# A nanobody against Immunity protein 50

A leucine set among arginines was the most distinctive residue of this site on Immunity protein 50 from Actinacidiphila, a spot of hydrocarbon in charged surroundings. All structures and binding outcomes described here were predicted by computation, and none came from an assay.

Target sequence: MDGSDWLRLMDSSEALARLYTRPPDLASFDLFSVHIDERDTSLTLGFALDSLPERPPREWTEKGLNAFEFFLTFEGISHLRIDGWYGSRADSVTLTTGAPGEIRTEIRGDGFSASWDARRARVLRIRAYLAARHE

Starting nanobody: QVQLVESGGGLVQSGDSLRLSCTASGRTLSDEQVGWYRQAPGKRRELVADIFEFGLTDYADSVKGRFTISRDNTKDTVYLQMNSLKPEDTAVYYCNAFFFSPFRDYWGKGTQVTVSS

Predicted structure:
Amino acid sequence: MDGSDWLRLMDSSEALARLYTRPPDLASFDLFSVHIDERDTSLTLGFALDSLPERPPREWTEKGLNAFEFFLTFEGISHLRIDGWYGSRADSVTLTTGAPGEIRTEIRGDGFSASWDARRARVLRIRAYLAARHE
Amino acid sequence: QVQLVESGGGLVQSGDSLRLSCTASGRTLSDEQVGWYRQAPGKRRELVADIFEFGLTDYADSVKGRFTISRDNTKDTVYLQMNSLKPEDTAVYYCNAFFFSPFRDYWGKGTQVTVSS
């Protein structure tokens, strides 16, 4: 499990890992937010899905929640590159071990790519909600 | 402005317990992700424990079975109960929370925990 076992690169992954039998493919989520913060030179990705994870907490189903999101934040960013920015669609999101003590992230999509190194990464804000279905 | 405030640090002996508290000025911590991190001199800041919605929690391997993160919504407080403290637990402990408005996380100034043998 090369780059697909990305949860092992997180400071903390147990809360998210318990929601699945295997690490989910990040490209299967809607990448709806990319946020760069001047504080600590950080970059935060928002991922969402219009369904619950495989093993949702009982409270989520009891409350009728139907959508799920989490964030990944990367700190100590270096070698940030963004090419062809548009849309929230990604074909792949890959996290791998880079230089010692660093995490390499690469995102590729239709006419879009981004990459950076980070000194650490964290899972943020795992939550479910009720999404309206409109078109 | 939002500020996170830690309390409960101090100097204790090996084997003792301490309870750290985290609150936020100007807003609630209910239903928010809150984490405890620590940093020893010359070392990187490391995760100790996280708490998410609905009681989802996460712990560093080095503290499992000894530390417990918990939330008391009636006091709007997140705690880190630290039992069986060891000298290697000596560090500044920081509270961390993420909020949507503004879209960013926040760190407290930290509280010192010193465990002597």
């Amino acid at each position: 499990m090369d780059g697909s076992d990305w949860l092992r690169l997180m400071d903390s992954s147990e809360a998210l890992a318990r929601l699945y039998t295997r690490p989910p493919d990040l490209a299967s989520f809607d990448l709806f937010s990319v946020h760069i913060d001047e504080r600590d030179t950080s970059l935060t990705l928002g991922f969402a899905l219009d369904s619950l994870p495989e093993r949702p907490p009982r409270e989520w189903t009891e409350k009728g929640l139907n959508a799920f999101e989490f964030f990944l934040t990367f700190e100590g960013i270096s070698h940030l590159r963004i090419d062809g920015w548009y849309g929230s669609r990604a074909d792949s999101v890959t996290l791998t071990t880079g230089a010692p003590g660093e995490i390499r992230t690469e995102i590729r999509g239709d006419g879009f790519s981004a990459s950076w190194d980070a000194r650490r990464a964290r899972v943020l804000r795992i939550r479910a909600y009720l999404a309206a279905r409109h078109e | 402005q939002v500020q996170l405030v830690e309390s409960g640090g101090g100097l204790v002996q090996s084997g003792d317990s301490l309870r750290l508290s985290c609150t936020a000025s100007g807003r609630t911590l209910s239903d928010e992700q809150v984490g405890w991190y620590r940093q020893a001199p010359g070392k990187r800041r490391e995760l100790v424990a996280d708490i998410f919605e609905f009681g989802l929690t996460d712990y560093a391997d080095s503290v499992k079975g000894r530390f417990t993160i918990s939330r008391d919504n009636t006091k709007d407080t997140v705690y880190l109960q630290m039992n069986s403290l060891k000298p290697e637990d000596t560090a500044v402990y920081y509270c961390n929370a993420f909020f949507f408005s503004p879209f960013r996380d926040y760190w407290g100034k930290g509280t010192q925990v010193t465990v002597s043998s």

Residues are numbered sequentially along each chain, not by an antibody scheme. In the starting model, that leucine, the target's Leu124, lay against the binder's Gln33 in CDR1, Phe52 in CDR2 and Phe98 in CDR3. A script chose the substitutions, making each mutant from the best design so far.

## The Ser12 loop and the CDR3 contacts

The mutant with leucine in place of Asp58, tryptophan in place of Phe98 and aspartate in place of Tyr106 was predicted to bind far more weakly. Asp58, in CDR2, had hydrogen-bonded to the target's Ser12 and the backbone of Ser13 and Glu14. In CDR3, Phe98 had rested on target Leu124, while Tyr106 had no steady partner. The mutant could not be placed reliably, so the cause remained open.

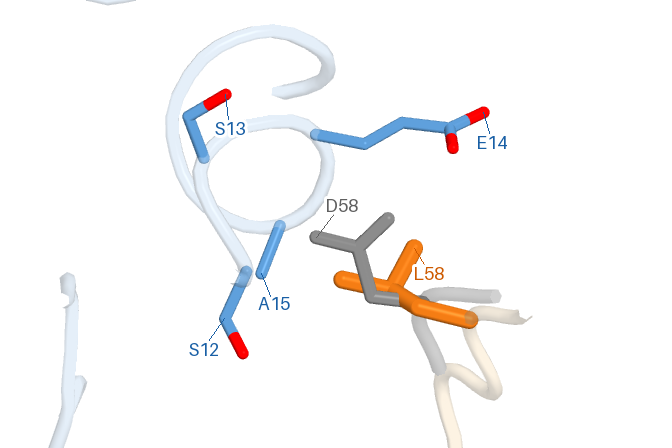
Leucine in place of Asp58 near target Ser12 and Glu14, with the old side chain gray, the new one orange and target residues blue. These views use one predicted model apiece and draw its polar contacts as dashes; the text counts only contacts that most of the models share.

The expected effect of methionine in place of Phe103 was that binding became neither stronger nor weaker. Both side chains lay against the target's His35 and Thr44, suggesting that this CDR3 position did not need a ring. The substitution was not kept.

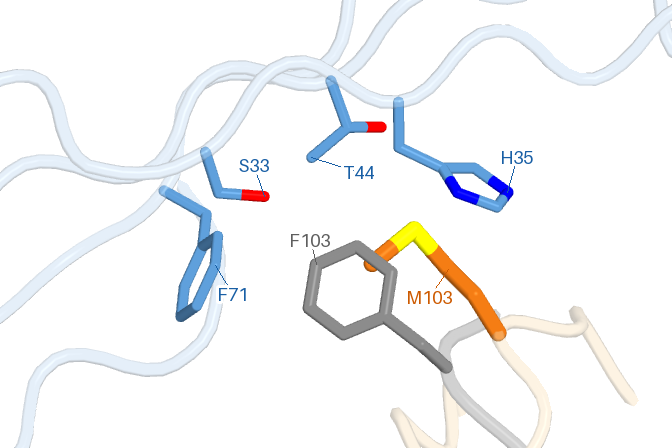
Methionine in place of Phe103, with target His35, Thr44 and Phe71.

Phenylalanine in place of Glu32, leucine in place of Asp50 and methionine in place of Arg104 made a far looser predicted binder. Glu32 had lacked a steady contact, Arg104 had sat near the like charge of target Arg39, and Asp50, in CDR2, had hydrogen-bonded to target Ser12. Leucine cannot make that bond, but no dependable structure emerged and no single substitution could be blamed.

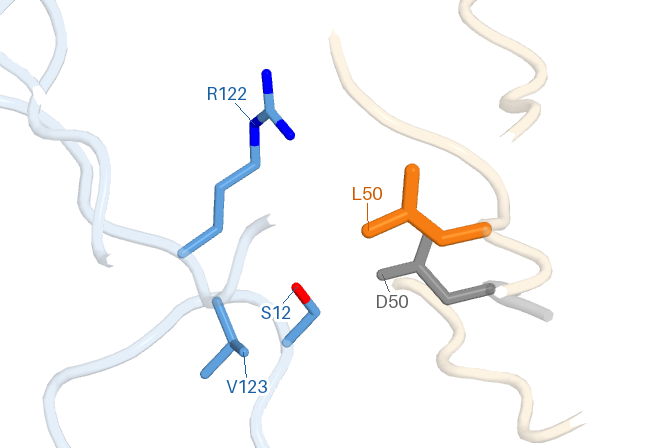
Leucine in place of Asp50, with target Ser12, Arg122 and Val123.

With glutamate in place of Phe99, the nanobody ranked below the starting design in predicted binding. Neither residue at this CDR3 position touched the target consistently, and the contacts did not explain the decline.

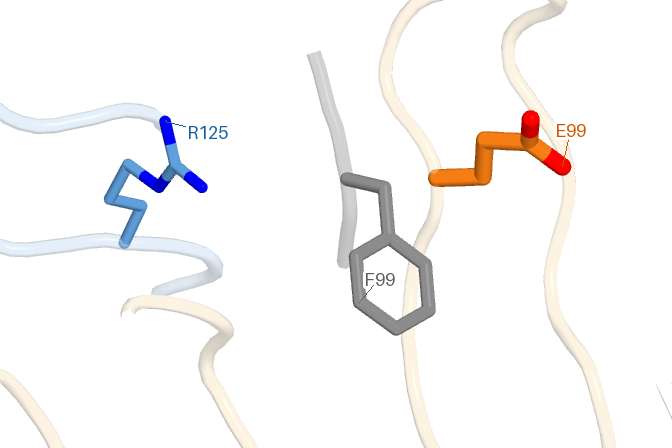
Glutamate in place of Phe99, with target Arg125.

Serine in place of Phe100 was computed to lower affinity. The CDR3 ring had lain against the target's Phe71 and Arg125, whereas serine only grazed Arg125. An aromatic face suits both another ring and the long side chain of arginine, so lost packing was the probable cause.

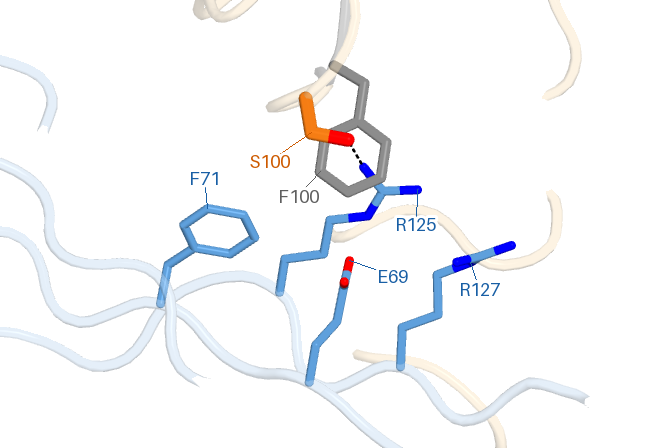
Serine in place of Phe100, with target Phe71 and Arg125.

The predicted effect of glutamate in place of Asp58, tryptophan in place of Phe100 and aspartate in place of Tyr106 was weaker binding. Glu58 bonded to the target backbone from Ser13 to Ala15 but gave up the hydrogen bond to Ser12. Trp100 kept the old ring's partners, and Asp106 found none. The binder's Gln33 also lost its bond to the backbone of target Val123. These effects could not be separated.

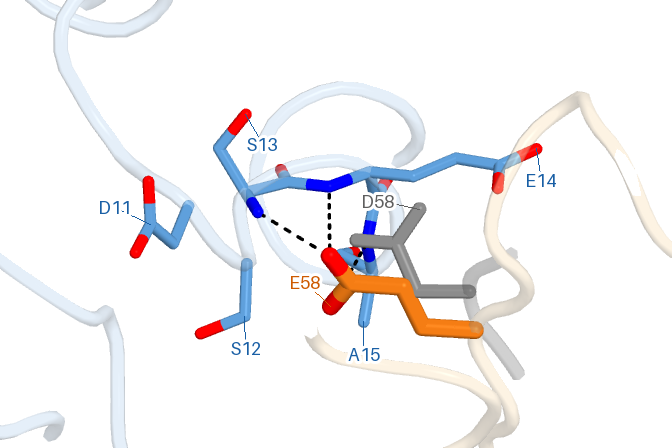
Glutamate in place of Asp58, with target Asp11 through Ala15.

## CDR2, from Ala15 to Ala128 on the target

Leucine in place of Phe52 made the nanobody a looser binder in the model. The ring had spanned the target's Ala15, Leu124 and Ile126, and leucine no longer reached Leu124. The smaller side chain probably covered this nonpolar patch less well, and a new salt bridge from binder Arg104 to target Asp37 did not compensate.

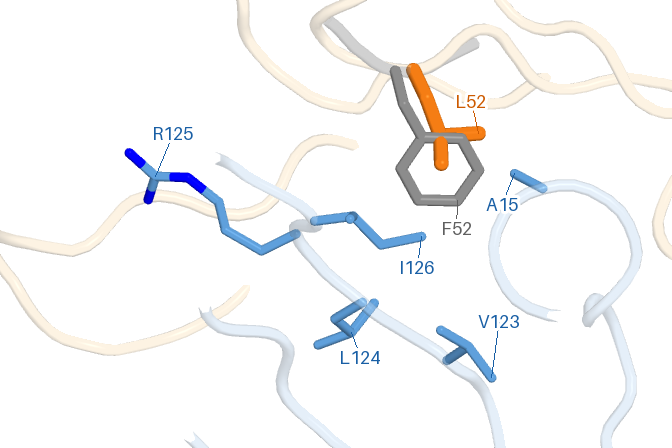
Leucine in place of Phe52, with target Ala15, Leu124 and Ile126.

With glutamine in place of Phe54, the nanobody ranked above the starting design in predicted binding. Phenylalanine had leaned on the target's Glu59, Trp60 and Lys63. Glutamine instead lay along target Arg127 and hydrogen-bonded to the backbone of Ala128. The binder's neighbouring Glu53 gained salt bridges to target Arg125 and Arg127, so the amide may have helped CDR2 settle against these arginines. This mutant became the best design so far.

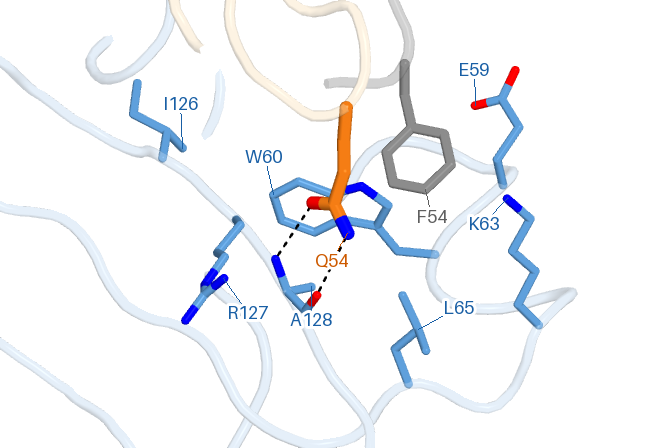
Glutamine in place of Phe54, with target Trp60, Arg127 and Ala128.

Tryptophan in place of Phe52 was predicted to lower affinity sharply. The larger ring kept the target's Ala15 and Ile126 and reached Arg125, but left Val123 and Leu124. Binder Gln33 lost its bond to the Val123 backbone, and Gln54 came away from target Arg127. The extra bulk seemed to shift the surrounding interface.

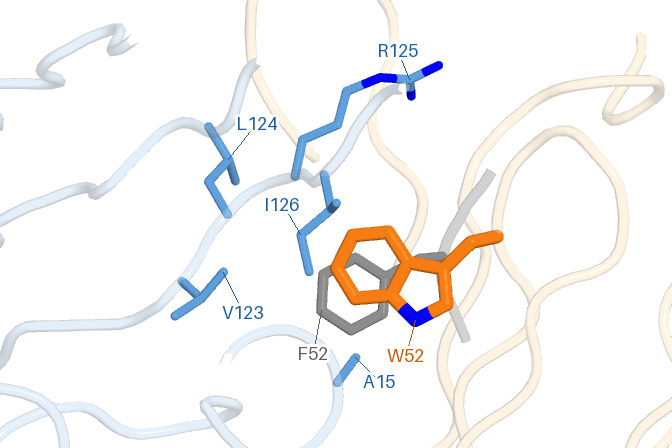
Tryptophan in place of Phe52, with target Ala15 and Val123 through Ile126.

The expected effect of serine in place of Asp58 was stronger binding. Aspartate had made hydrogen bonds at the start of a target helix, but held its negative charge close to that helix's Glu14. Serine bonded to the backbone of target Ser12, Glu14 and Ala15 without the charge, and the backbone of binder Tyr59 gained a bond to Glu14. Relief of repulsion with hydrogen bonding preserved was a plausible explanation. Ser58 was carried forward with Gln54.

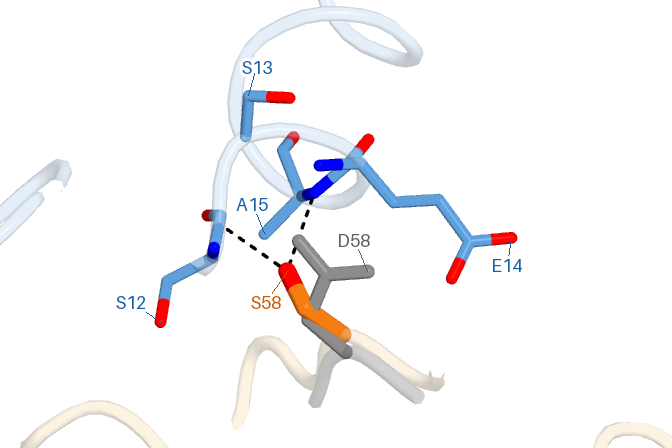
Serine in place of Asp58, with target Ser12 through Ala15.

Isoleucine in place of Phe52, lysine in place of Tyr59 and valine in place of Phe100 made a far looser predicted binder than the best design so far. Ile52 retained only target Ile126 from the ring's broad footprint, and binder Asp50 lost its hold on target Ser12. Lys59 and Val100 kept their predecessors' contacts. That pointed toward position 52, although the mutant did not isolate it.

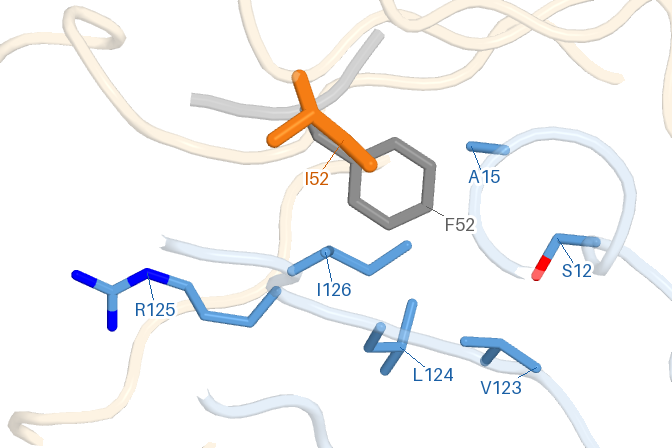
Isoleucine in place of Phe52, with target Ala15, Leu124 and Ile126.

With phenylalanine in place of Leu56, the nanobody ranked far below the best design so far in computed binding. Leucine had fitted against the target's Leu19, Trp60 and Ile126, and the ring added Ala15 and Pro57. However, binder Ser58 lost its bonds to the backbone of target Ser12 and Ala15. The wider contact may therefore have reflected crowding.

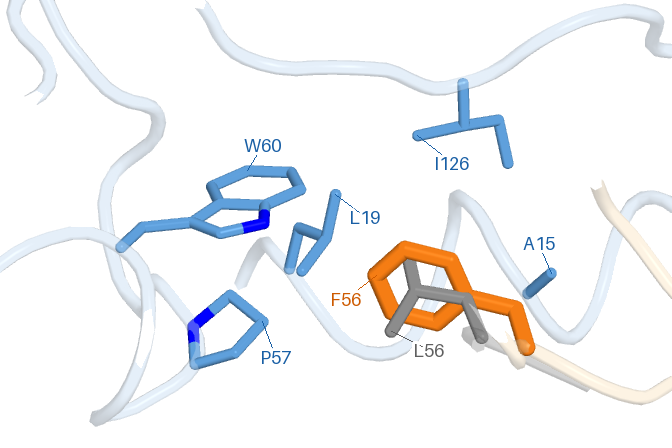
Phenylalanine in place of Leu56, with target Leu19, Pro57, Trp60 and Ile126.

## The target's Leu124 and its flanking arginines

The combination of glutamate in place of Phe100, methionine in place of Phe103 and isoleucine in place of Asp105 was predicted to enhance affinity. Glu100 still lay along target Arg125 and added a salt bridge to it, despite the nearby target Glu69. Met103 met the target's His35 and Phe71. Asp105 had paired with target Arg122 close to the like charge of Glu75, whereas Ile105 rested on target Leu124. The binder's framework Tyr37 also gained a hydrogen bond to target Asp11. Matching acid to arginine and hydrocarbon to leucine may both have helped, and all three CDR3 substitutions were carried forward.

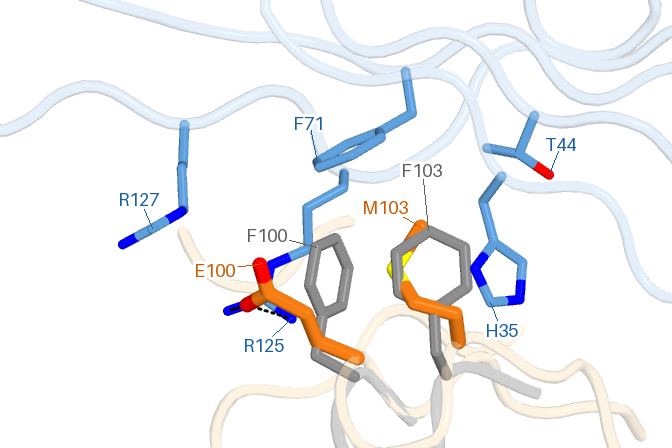
Methionine in place of Phe103 and glutamate in place of Phe100, with target His35, Phe71 and Arg125.

The modelled effect of aspartate in place of Glu53, isoleucine in place of Thr57 and aspartate in place of Arg104 was much weaker binding. The shorter Asp53 kept the salt bridges to target Arg125 and Arg127 but no longer packed along Arg127. Ile57 preserved a backbone bond to target Arg18. Asp104 forfeited a salt bridge to target Asp40, and its neighbour Ile105 left Leu124. Shortening and charge reversal could each have contributed.

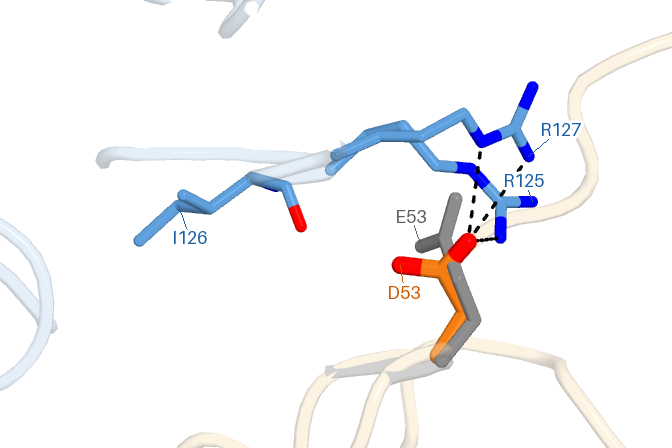
Aspartate in place of Glu53, with target Arg125, Ile126 and Arg127.

Phenylalanine in place of Gln33, proline in place of Phe52 and serine in place of Thr57 were expected to make a looser binder. Phe33 met target Arg125 and Arg127 but lacked glutamine's bonds to the target backbone. Pro52 only brushed Arg127, and Ser57 lost touch with target Arg18. The whole nanobody sat differently, so these were more than local changes.

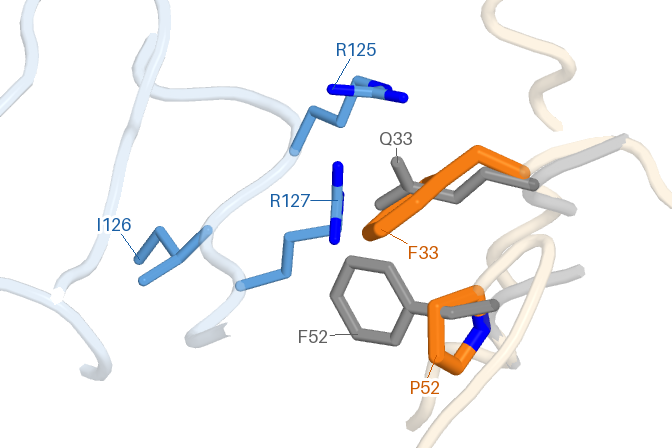
Proline in place of Phe52 and phenylalanine in place of Gln33 near target Arg125 through Arg127, with the old binder laid onto the new pose.

With asparagine in place of Ile105, the nanobody ranked below the best design so far in predicted binding. The amide traded contact with target Leu124 for a hydrogen bond to Arg122, and binder Tyr37 switched its bond from target Asp11 to Arg122. Since aspartate had also engaged that arginine, the result suggested that nonpolar packing served position 105 better than polar pairing.

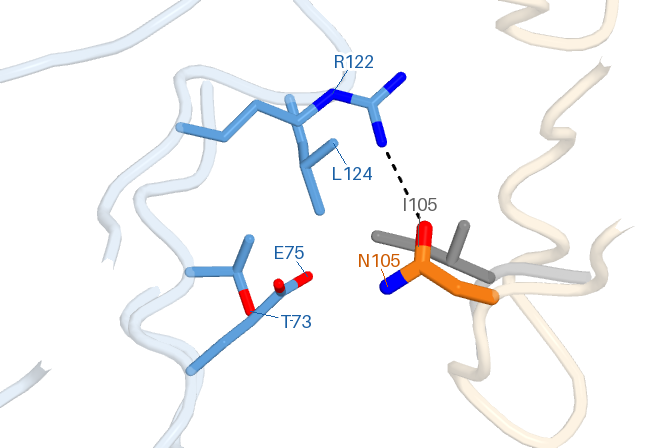
Asparagine in place of Ile105, with target Glu75, Arg122 and Leu124.

Glycine in place of Gln33, leucine in place of Phe98 and tyrosine in place of Glu100 were together computed to lower affinity greatly. Glycine lost the bonds to the backbone of target Val123 and Arg125. Leu98 kept target Leu124 but not Arg125, and Tyr100 touched that arginine without a salt bridge. Each substitution took something from the same target residue, though their shares of the loss were unknown.

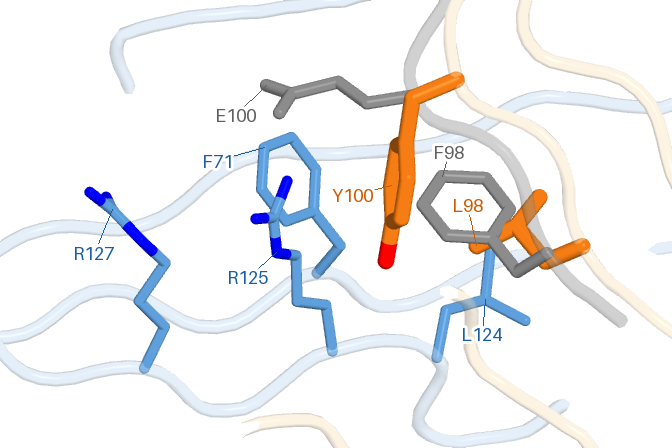
Tyrosine in place of Glu100 and leucine in place of Phe98, with target Leu124 and Arg125.

The predicted effect of serine in place of Phe52 was far weaker binding. The ring had covered the target's Ala15 and Val123 through Ile126, while serine scarcely reached Ile126. Binder Ser58 regained bonds to the target backbone, but these apparently could not offset an uncovered nonpolar patch.

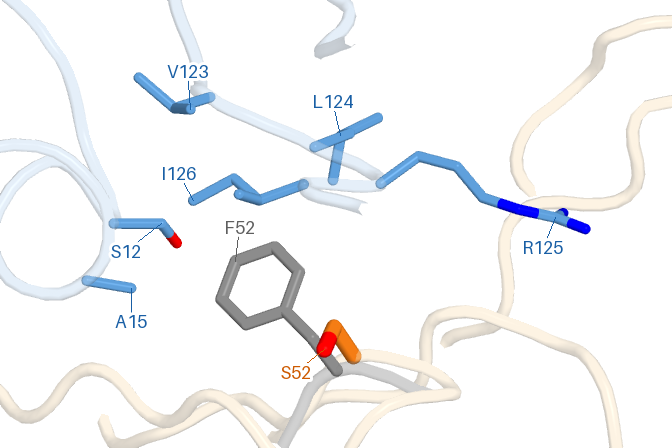
Serine in place of Phe52, with target Ala15 and Val123 through Ile126.

## The interface as a whole

The best design overall carried Gln54, Ser58, Glu100, Met103 and Ile105. It was predicted to bind far better than the starting nanobody, and its interface was modelled with confidence.

Final sequence: QVQLVESGGGLVQSGDSLRLSCTASGRTLSDEQVGWYRQAPGKRRELVADIFEQGLTSYADSVKGRFTISRDNTKDTVYLQMNSLKPEDTAVYYCNAFFESPMRIYWGKGTQVTVSS

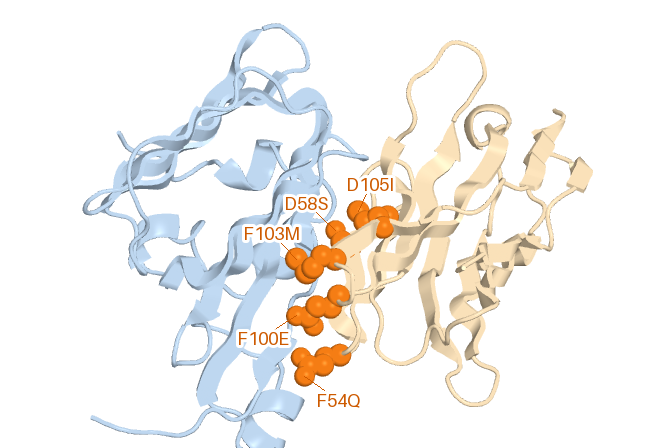
The final complex, with the target pale blue, the binder pale orange and the side chains that differ from the start as orange spheres.

The predictions favored a closely fitted nonpolar centre. Binder position 52 did best with phenylalanine over the target's Ala15, Leu124 and Ile126. Leucine was preferred to phenylalanine at 56, and isoleucine to asparagine at 105, while 103 accepted methionine or phenylalanine.

Around that centre they favored neutral side chains able to bond to the target backbone, namely glutamine at 54 and serine at 58. Support for the binder's Gln33, Asp50 and Phe98, and for glutamates at 53 and 100 facing the target's arginines, was less direct because it came from combined substitutions.

The predictions argued against shrinking or enlarging Phe52, adding bulk at 56, keeping aspartate at 58 beside target Glu14, placing glutamate at 99, or cutting position 100 down to a serine that could hardly reach target Arg125.